# Mutations in a minibinder against a Nanoarchaeota haloacid dehalogenase

The target was a haloacid dehalogenase from Nanoarchaeota.

Target sequence: MDEYIEKLKQKFNQLDEIRDTIIQTAIRANRLSKIIIYSLIRGDIDNAKRNIEDIKKKIEELKKLAREYPMFYNNAAISFQEYAEAMIMWYYITEKRIPTHEEIDIDEVSYVGGLMDFVGELSRKATEEMIKGNIDFALEAKKIIEDIYLKMLHMEFKNFELRKKVDYVGNTLNWLNEKLFYKTLFKDNKGS

Starting binder sequence: PSEEEKEEYMELFLFFIALRRAYNAARRLDDGDEDDERRRRLEEEDEEEDAELLRQFEELLNQ

Predicted starting complex, target first:
Amino acid sequence: MDEYIEKLKQKFNQLDEIRDTIIQTAIRANRLSKIIIYSLIRGDIDNAKRNIEDIKKKIEELKKLAREYPMFYNNAAISFQEYAEAMIMWYYITEKRIPTHEEIDIDEVSYVGGLMDFVGELSRKATEEMIKGNIDFALEAKKIIEDIYLKMLHMEFKNFELRKKVDYVGNTLNWLNEKLFYKTLFKDNKGS
Amino acid sequence: PSEEEKEEYMELFLFFIALRRAYNAARRLDDGDEDDERRRRLEEEDEEEDAELLRQFEELLNQ
Repeated sequence: MDEYIEKLKQKFNQLDEIRDTIIQTAIRANRLSKIIIYSLIRGDIDNAKRNIEDIKKKIEELKKLAREYPMFYNNAAISFQEYAEAMIMWYYITEKRIPTHEEIDIDEVSYVGGLMDFVGELSRKATEEMIKGNIDFALEAKKIIEDIYLKMLHMEFKNFELRKKVDYVGNTLNWLNEKLFYKTLFKDNKGS
Repeated sequence: PSEEEKEEYMELFLFFIALRRAYNAARRLDDGDEDDERRRRLEEEDEEEDAELLRQFEELLNQ
């Protein structure tokens, strides 16, 4: 009995060390993702690029540990999602396109979460650009959000939280289209 | 810009405001609802920020 309990303690200590390693690596990856996103929003492409190689190393380490220890996946999950957001922003800013999850080598769930977070940040950026007079940025952003929405409809999610985020986009697009339609009717009635 | 363009740009601006607000609300629910008062305070801050952004955009449109 005592020898068996000692083996259990050794196993639990090993699991605690792995969990702590995942948490620390995830904290560093999260910081790098935020630096990349912030740099891209400010137009500092060189700083974003310098941090991409480092974050790729951290994400590969997290993937390896999460595959070996699936009970700790939740400790890394936000890092995968934030990494996806950062890489999607990278491709949008530098190439004006949205990558697939395969192009950034991240799982579909983390990718969609990151993509929907990117939609939120893009919406904030769009209002800031419109205030500066850059309407073309906002028009392009709306087209990208519409494209993301159509892609998400093809995914046909069972995940309730992801479905809610996709529905927010669809409801907001329908609201805008309805507003523009009623404006046309109202304008014609005023003009007559 | 024309009056039609001003109206279209205002609707586009409101679209992004509404979408950002929906995503902030969704993100706060994903983080858990740790404190309803803190969540309410954050929503009030969003409303104040959006009102200021709206004033700035209206000013730009009327130049």

Nothing was measured in a laboratory: all structures and mutation effects were computational predictions.

## Glutamate 8 to arginine, alanine 22 to glycine, arginine 27 to glutamate, glutamate 49 to proline

Predicted affinity fell. On the binder's first helix, Gly22 barely reached target Tyr168, and Glu27 exchanged a salt bridge with target Glu121 for a like-charge approach to Asp117. On the second helix, Pro49 lost the bridge to target Arg124. These losses probably outweighed Arg8's new packing on target Leu180.

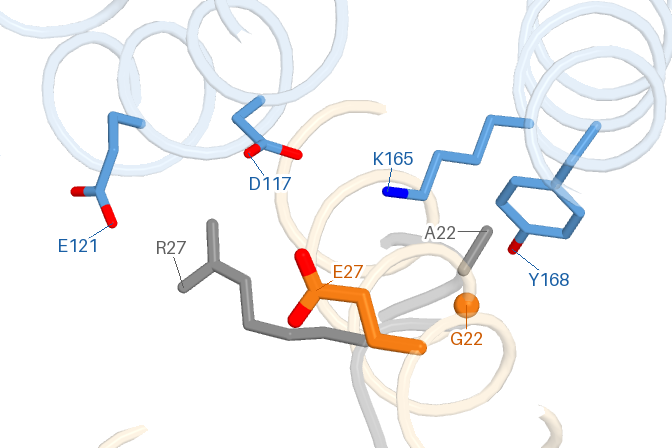
Arginine 27 to glutamate and alanine 22 to glycine (old side chains gray, new orange) near target Asp117, Glu121 and Tyr168 (blue). Each close-up shows one of several predicted models, with close polar atoms joined by dashes; some don't hold up in repeat predictions, and the text doesn't count them.

## Glutamate 8 to aspartate, phenylalanine 16 to leucine, arginine 27 to isoleucine, glutamate 49 to arginine

This candidate was predicted to bind far worse. Binder Phe16 had filled a largely nonpolar patch including target Met130, Ala138 and Ile145, whereas the smaller leucine reached only Ala126 and Thr127. Ile27 could form no salt bridge, and Arg49 faced a like charge in target Arg124.

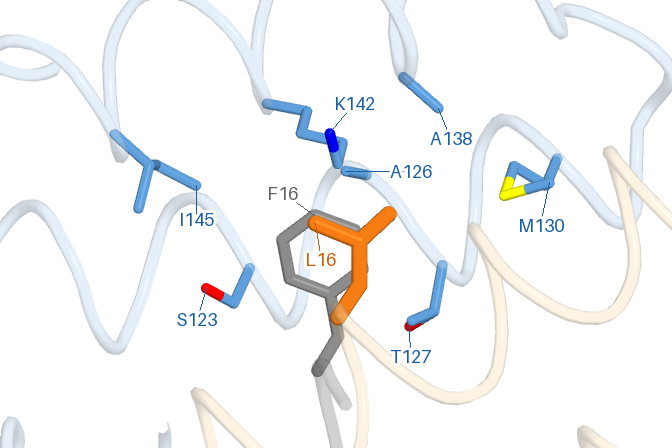
Phenylalanine 16 to leucine near target Ala126, Thr127, Met130 and Ile145.

## Alanine 25 to arginine, leucine 53 to aspartate, glutamine 56 to leucine, leucine 60 to tyrosine

The modelled interface improved, and this candidate became the parent sequence. Arg25 gained packing and a hydrogen bond with target Tyr168. On the second helix, Leu56 settled against target Ile131, Asp53 stayed in contact with it, and Tyr60 reached Gly133 in a target loop. Binder Arg20 also gained a hydrogen bond to target Thr127. Any of these gains may have contributed.

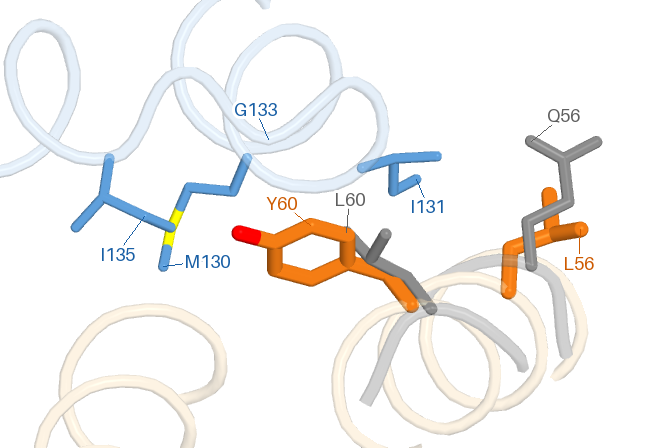
Leucine 60 to tyrosine and glutamine 56 to leucine near target Ile131 and Gly133.

## Tyrosine 9 to leucine, alanine 26 to methionine, glutamate 34 to histidine

Predicted affinity rose, and all three mutations were carried forward. Like their predecessors, Leu9 packed on target Ile135 and Met26 on Lys165, while His34, in a binder loop, made no lasting contact. Methionine may have covered more of the lysine's nonpolar stem, but the contacts offered no clear explanation.

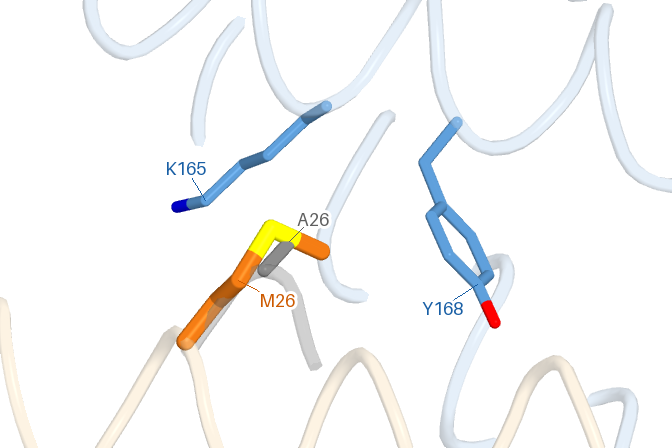
Alanine 26 to methionine near target Lys165 and Tyr168.

## Glutamate 4 to glutamine, leucine 14 to methionine, arginine 20 to methionine, leucine 56 to valine

These mutations were predicted to be severely damaging. Met20 still packed on target Arg124 but lost the hydrogen bond to Thr127, and Gln4 replaced a salt bridge to target Lys187 with a hydrogen bond. Val56 still touched target Ile131. Weaker polar pairing may have contributed, although the changes looked modest for so large a decline.

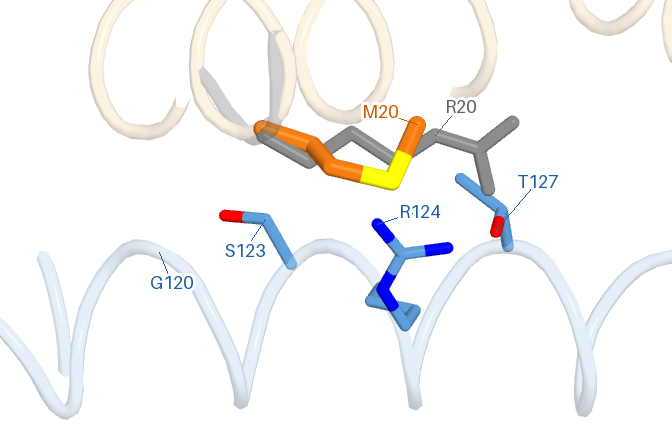
Arginine 20 to methionine near target Arg124 and Thr127.

## Phenylalanine 13 to valine, arginine 20 to serine, tyrosine 23 to glutamate, phenylalanine 57 to methionine

By the model, this candidate was much less likely to bind. Both phenylalanines had covered target Met130 and Ile131, but their replacements held only Met130. Ser20 was too short to do more than graze the target, and Glu23 put a negative charge beside target Asp117. Lost nonpolar coverage and repulsion were both plausible causes.

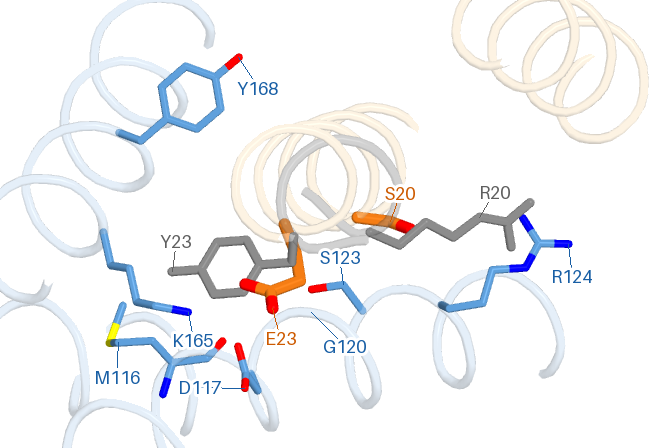
Tyrosine 23 to glutamate and arginine 20 to serine near target Asp117, Gly120 and Arg124.

## Glutamate 11 to aspartate, tyrosine 23 to tryptophan, arginine 27 to lysine

The modelled interface deteriorated. Trp23 lost tyrosine's hydrogen bond to the backbone of target Lys165, and Lys27 made neither of arginine's salt bridges to target Glu85 and Glu121. The bulky indole may have crowded this region. An added bridge from Asp11 to target Lys179 did not compensate.

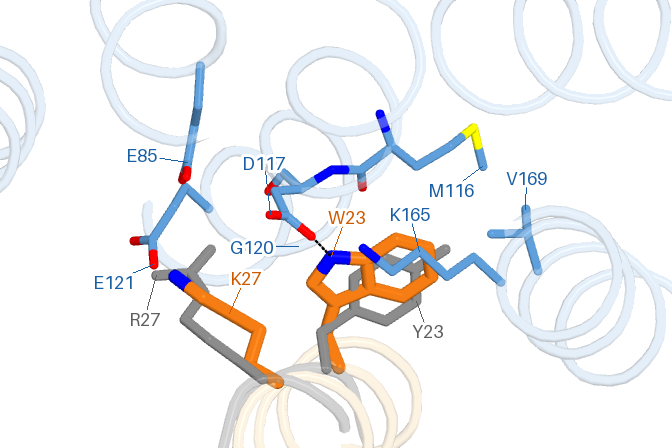
Tyrosine 23 to tryptophan and arginine 27 to lysine near target Glu85, Glu121 and Lys165.

## Phenylalanine 13 to tyrosine, leucine 14 to methionine, glutamate 49 to glycine, phenylalanine 57 to tryptophan

Predicted affinity fell sharply. Tyr13 and Trp57 retained their partners, including target Met130 and Ile131, although larger, more polar rings may have fitted them poorly. Gly49 gave up the salt bridge to target Arg124 and, being flexible, may have weakened the second helix.

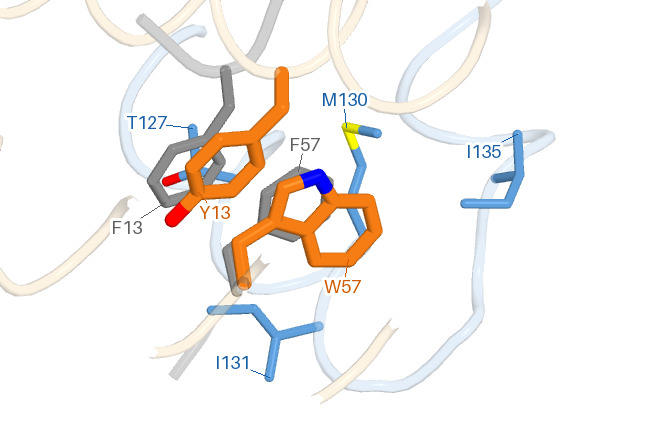
Phenylalanine 13 to tyrosine and phenylalanine 57 to tryptophan near target Met130 and Ile131.

## Glutamate 7 to arginine, leucine 12 to alanine, phenylalanine 15 to tyrosine, leucine 56 to isoleucine

Binding was predicted to be far worse, and the binder could not be placed reliably. In the parent sequence, Leu12 had packed on target Met130 and Lys142, and Phe15 on Ile145, Leu173 and Leu176. Alanine probably left a gap, while tyrosine may have pushed a hydroxyl into nonpolar surroundings.

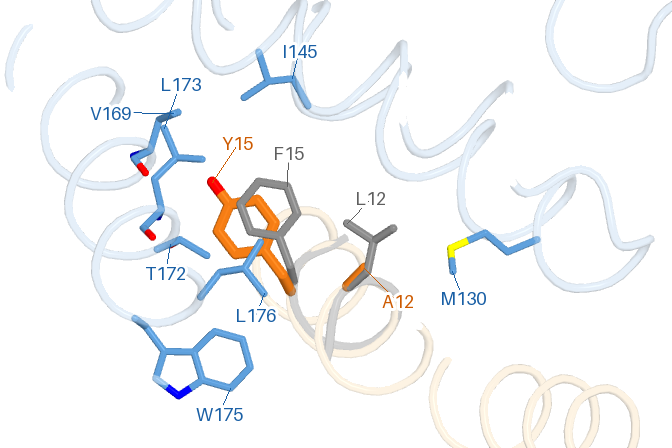
Phenylalanine 15 to tyrosine and leucine 12 to alanine, overlaid on the parent pose, near target Met130, Ile145 and Leu176.

## Glutamate 8 to lysine, leucine 12 to tyrosine, phenylalanine 16 to tyrosine, leucine 56 to glutamate

The candidate was predicted to bind much worse, with no dependable binding position. Binder Phe16 had sat against target Ala126, Ala138 and Ala141, perhaps leaving no room for a hydroxyl. Tyr12 added bulk nearby, and Glu56 put a charge where leucine had covered target Ile131.

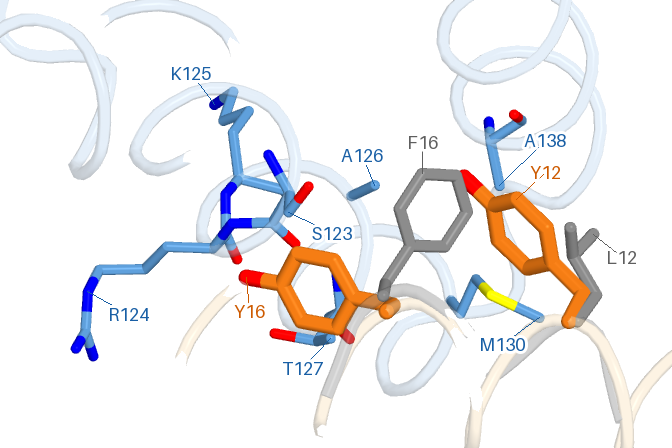
Phenylalanine 16 to tyrosine and leucine 12 to tyrosine, overlaid on the parent pose, near target Ala126, Met130 and Ala138.

## Proline 1 to methionine, alanine 22 to threonine, tyrosine 23 to glycine, arginine 27 to lysine

This combination was predicted to be advantageous and became the parent sequence. Thr22 packed on target Tyr168 and Val169 and hydrogen-bonded to Thr172. Gly23 surrendered tyrosine's contacts, yet Lys27 now bridged to target Glu85 and Glu121, which it had not done alongside Trp23. Removing the ring may have let neighboring residues approach more closely. Met1 stayed clear of the target.

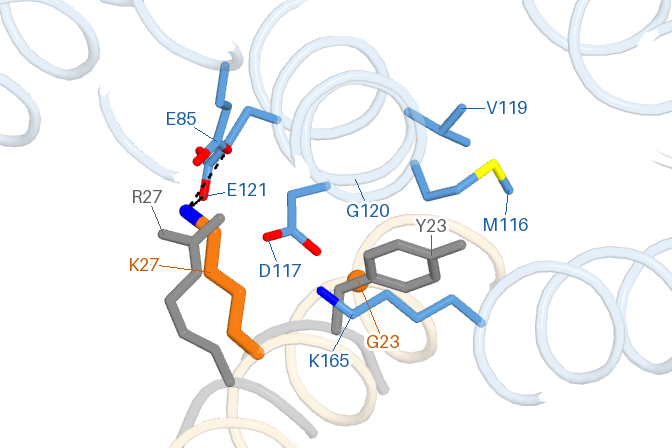
Tyrosine 23 to glycine and arginine 27 to lysine near target Glu85, Gly120 and Glu121.

## Glutamate 7 to lysine, leucine 14 to isoleucine, arginine 20 to lysine, leucine 29 to glutamine

The mutations were predicted to be tolerated, with little change, and were not retained. Lys20 packed on target Arg124 without bonding to Thr127, suggesting that this bond was dispensable here. Gln29 lost contact with target Lys164 but hydrogen-bonded to Tyr168. Binder positions 7 and 14 remained peripheral.

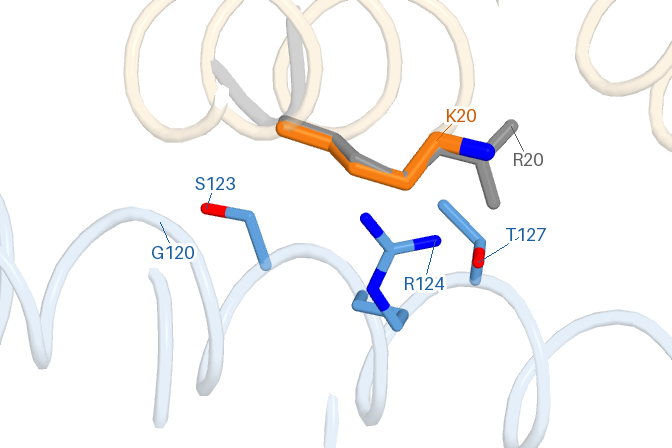
Arginine 20 to lysine near target Arg124 and Thr127.

## Isoleucine 17 to leucine, threonine 22 to valine, phenylalanine 57 to isoleucine

The modelled interface deteriorated markedly. Val22 preserved threonine's packing but lacked the hydroxyl that had bonded to target Thr172. Leu17 only brushed target Thr127, and Ile57 left Met130 and scarcely met Ile131. Looser packing probably added to the polar loss.

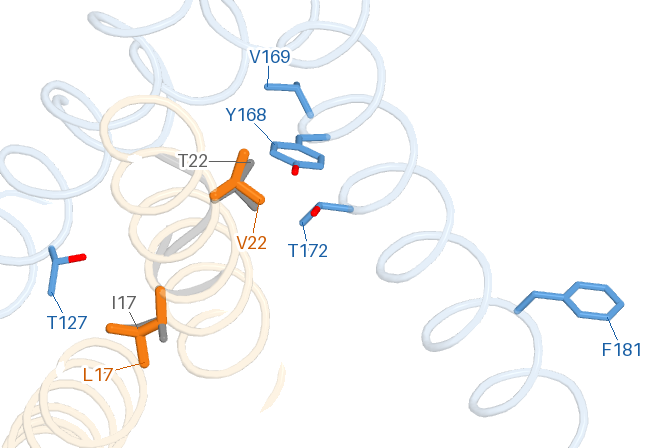
Threonine 22 to valine and isoleucine 17 to leucine near target Thr127, Tyr168 and Thr172.

## Phenylalanine 16 to leucine, threonine 22 to proline, arginine 25 to valine, aspartate 30 to glutamate

Predicted affinity dropped steeply, and the binder shifted. Leu16 again underfilled its site, touching only target Ser123 and Ala126. Pro22, which may have bent the first helix, and Val25 both lost target Tyr168. Glu30 lacked aspartate's hydrogen bond to target Gln81 and salt bridge to Lys165.

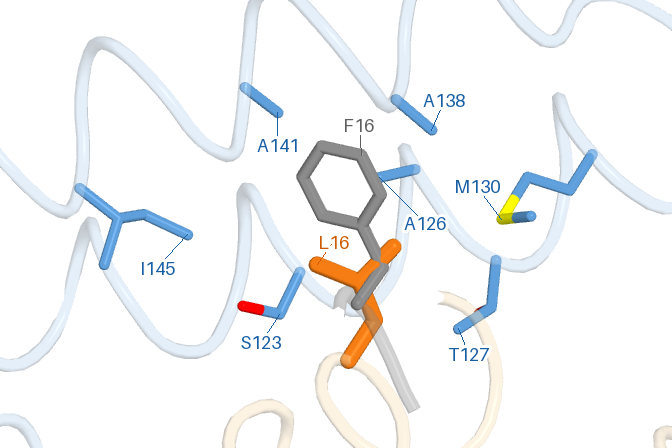
Phenylalanine 16 to leucine near target Ser123, Ala126, Met130 and Ile145.

## Phenylalanine 15 to methionine, leucine 19 to alanine, arginine 25 to asparagine, phenylalanine 57 to leucine

The model made binding far less likely and gave no trustworthy arrangement of the complex. Binder Phe15 and Leu19 had both packed on target Ile145, Arg25 on Tyr168, and Phe57 on Met130 and Ile131. Shrinking them together probably removed too much buried surface.

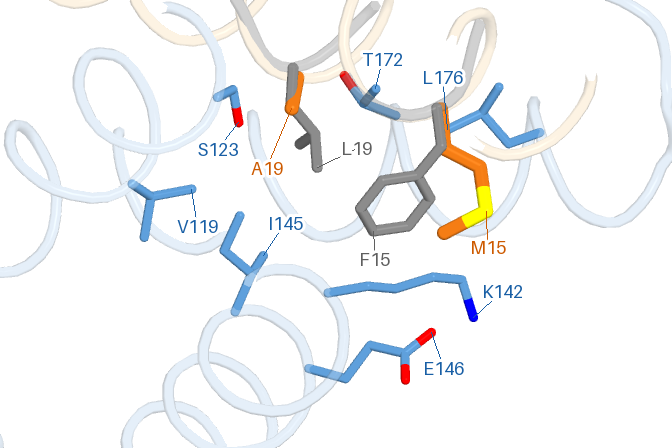
Leucine 19 to alanine and phenylalanine 15 to methionine, overlaid on the parent pose, near target Ile145, Thr172 and Leu176.

## Leucine 12 to isoleucine, phenylalanine 13 to leucine, leucine 54 to aspartate, leucine 56 to isoleucine

Much poorer binding was predicted. Ile12 lost target Ala138 and Lys142, Leu13 merely skimmed Thr127 and Met130, and Ile56 left Ile131. Asp54 gained bonds to target Trp175 and Lys179, but these apparently could not replace the nonpolar packing.

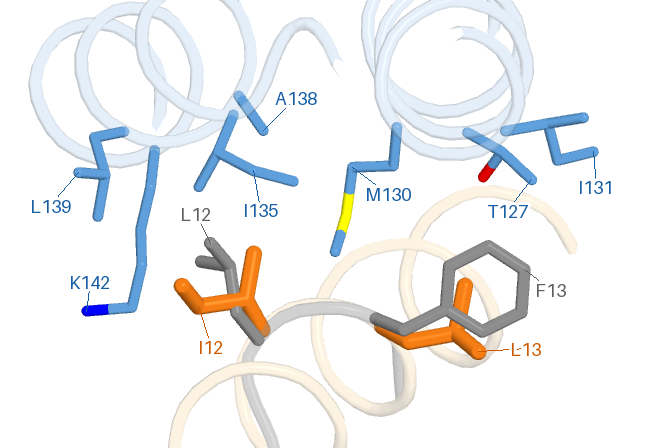
Leucine 12 to isoleucine and phenylalanine 13 to leucine near target Met130, Ile131 and Ala138.

## The final design and what the predictions favored

The best candidate was the one that introduced Met1, Thr22, Gly23 and Lys27, having inherited Leu9, Arg25, Met26, His34, Asp53, Leu56 and Tyr60. It was predicted to bind far better than the starting design, with a confidently modelled interface.

Final binder sequence: MSEEEKEELMELFLFFIALRRTGNRMKRLDDGDHDDERRRRLEEEDEEEDAEDLRLFEEYLNQ

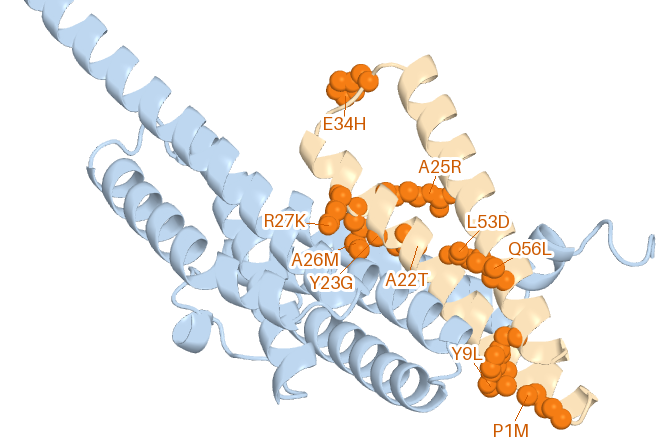
The final complex, with the target pale blue, the binder pale orange and side chains differing from the start as orange spheres.

Because mutations were always combined, individual preferences remained inferences. The predictions favored a closely fitted nonpolar core: binder Leu12, Phe15, Phe16 and Leu19 over the target surface spanning Met130, Ala138, Ile145 and Leu176, with Phe13, Leu56 and Phe57 covering Ile131.

Further along the first helix, they favored a small hydroxyl-bearing residue at 22 for target Thr172, glycine at 23, and long side chains at 25 and 26 against target Tyr168. Arginine or lysine suited binder position 20. Favored charge pairs joined binder Lys27 to target Glu85 and Glu121, Asp30 to Lys165, and Glu49 to Arg124.

Changes to avoid, by the model, were shrinking or enlarging the core side chains, reversing the charge at 27 or 49, placing glutamate or tryptophan at 23, and introducing proline into either helix.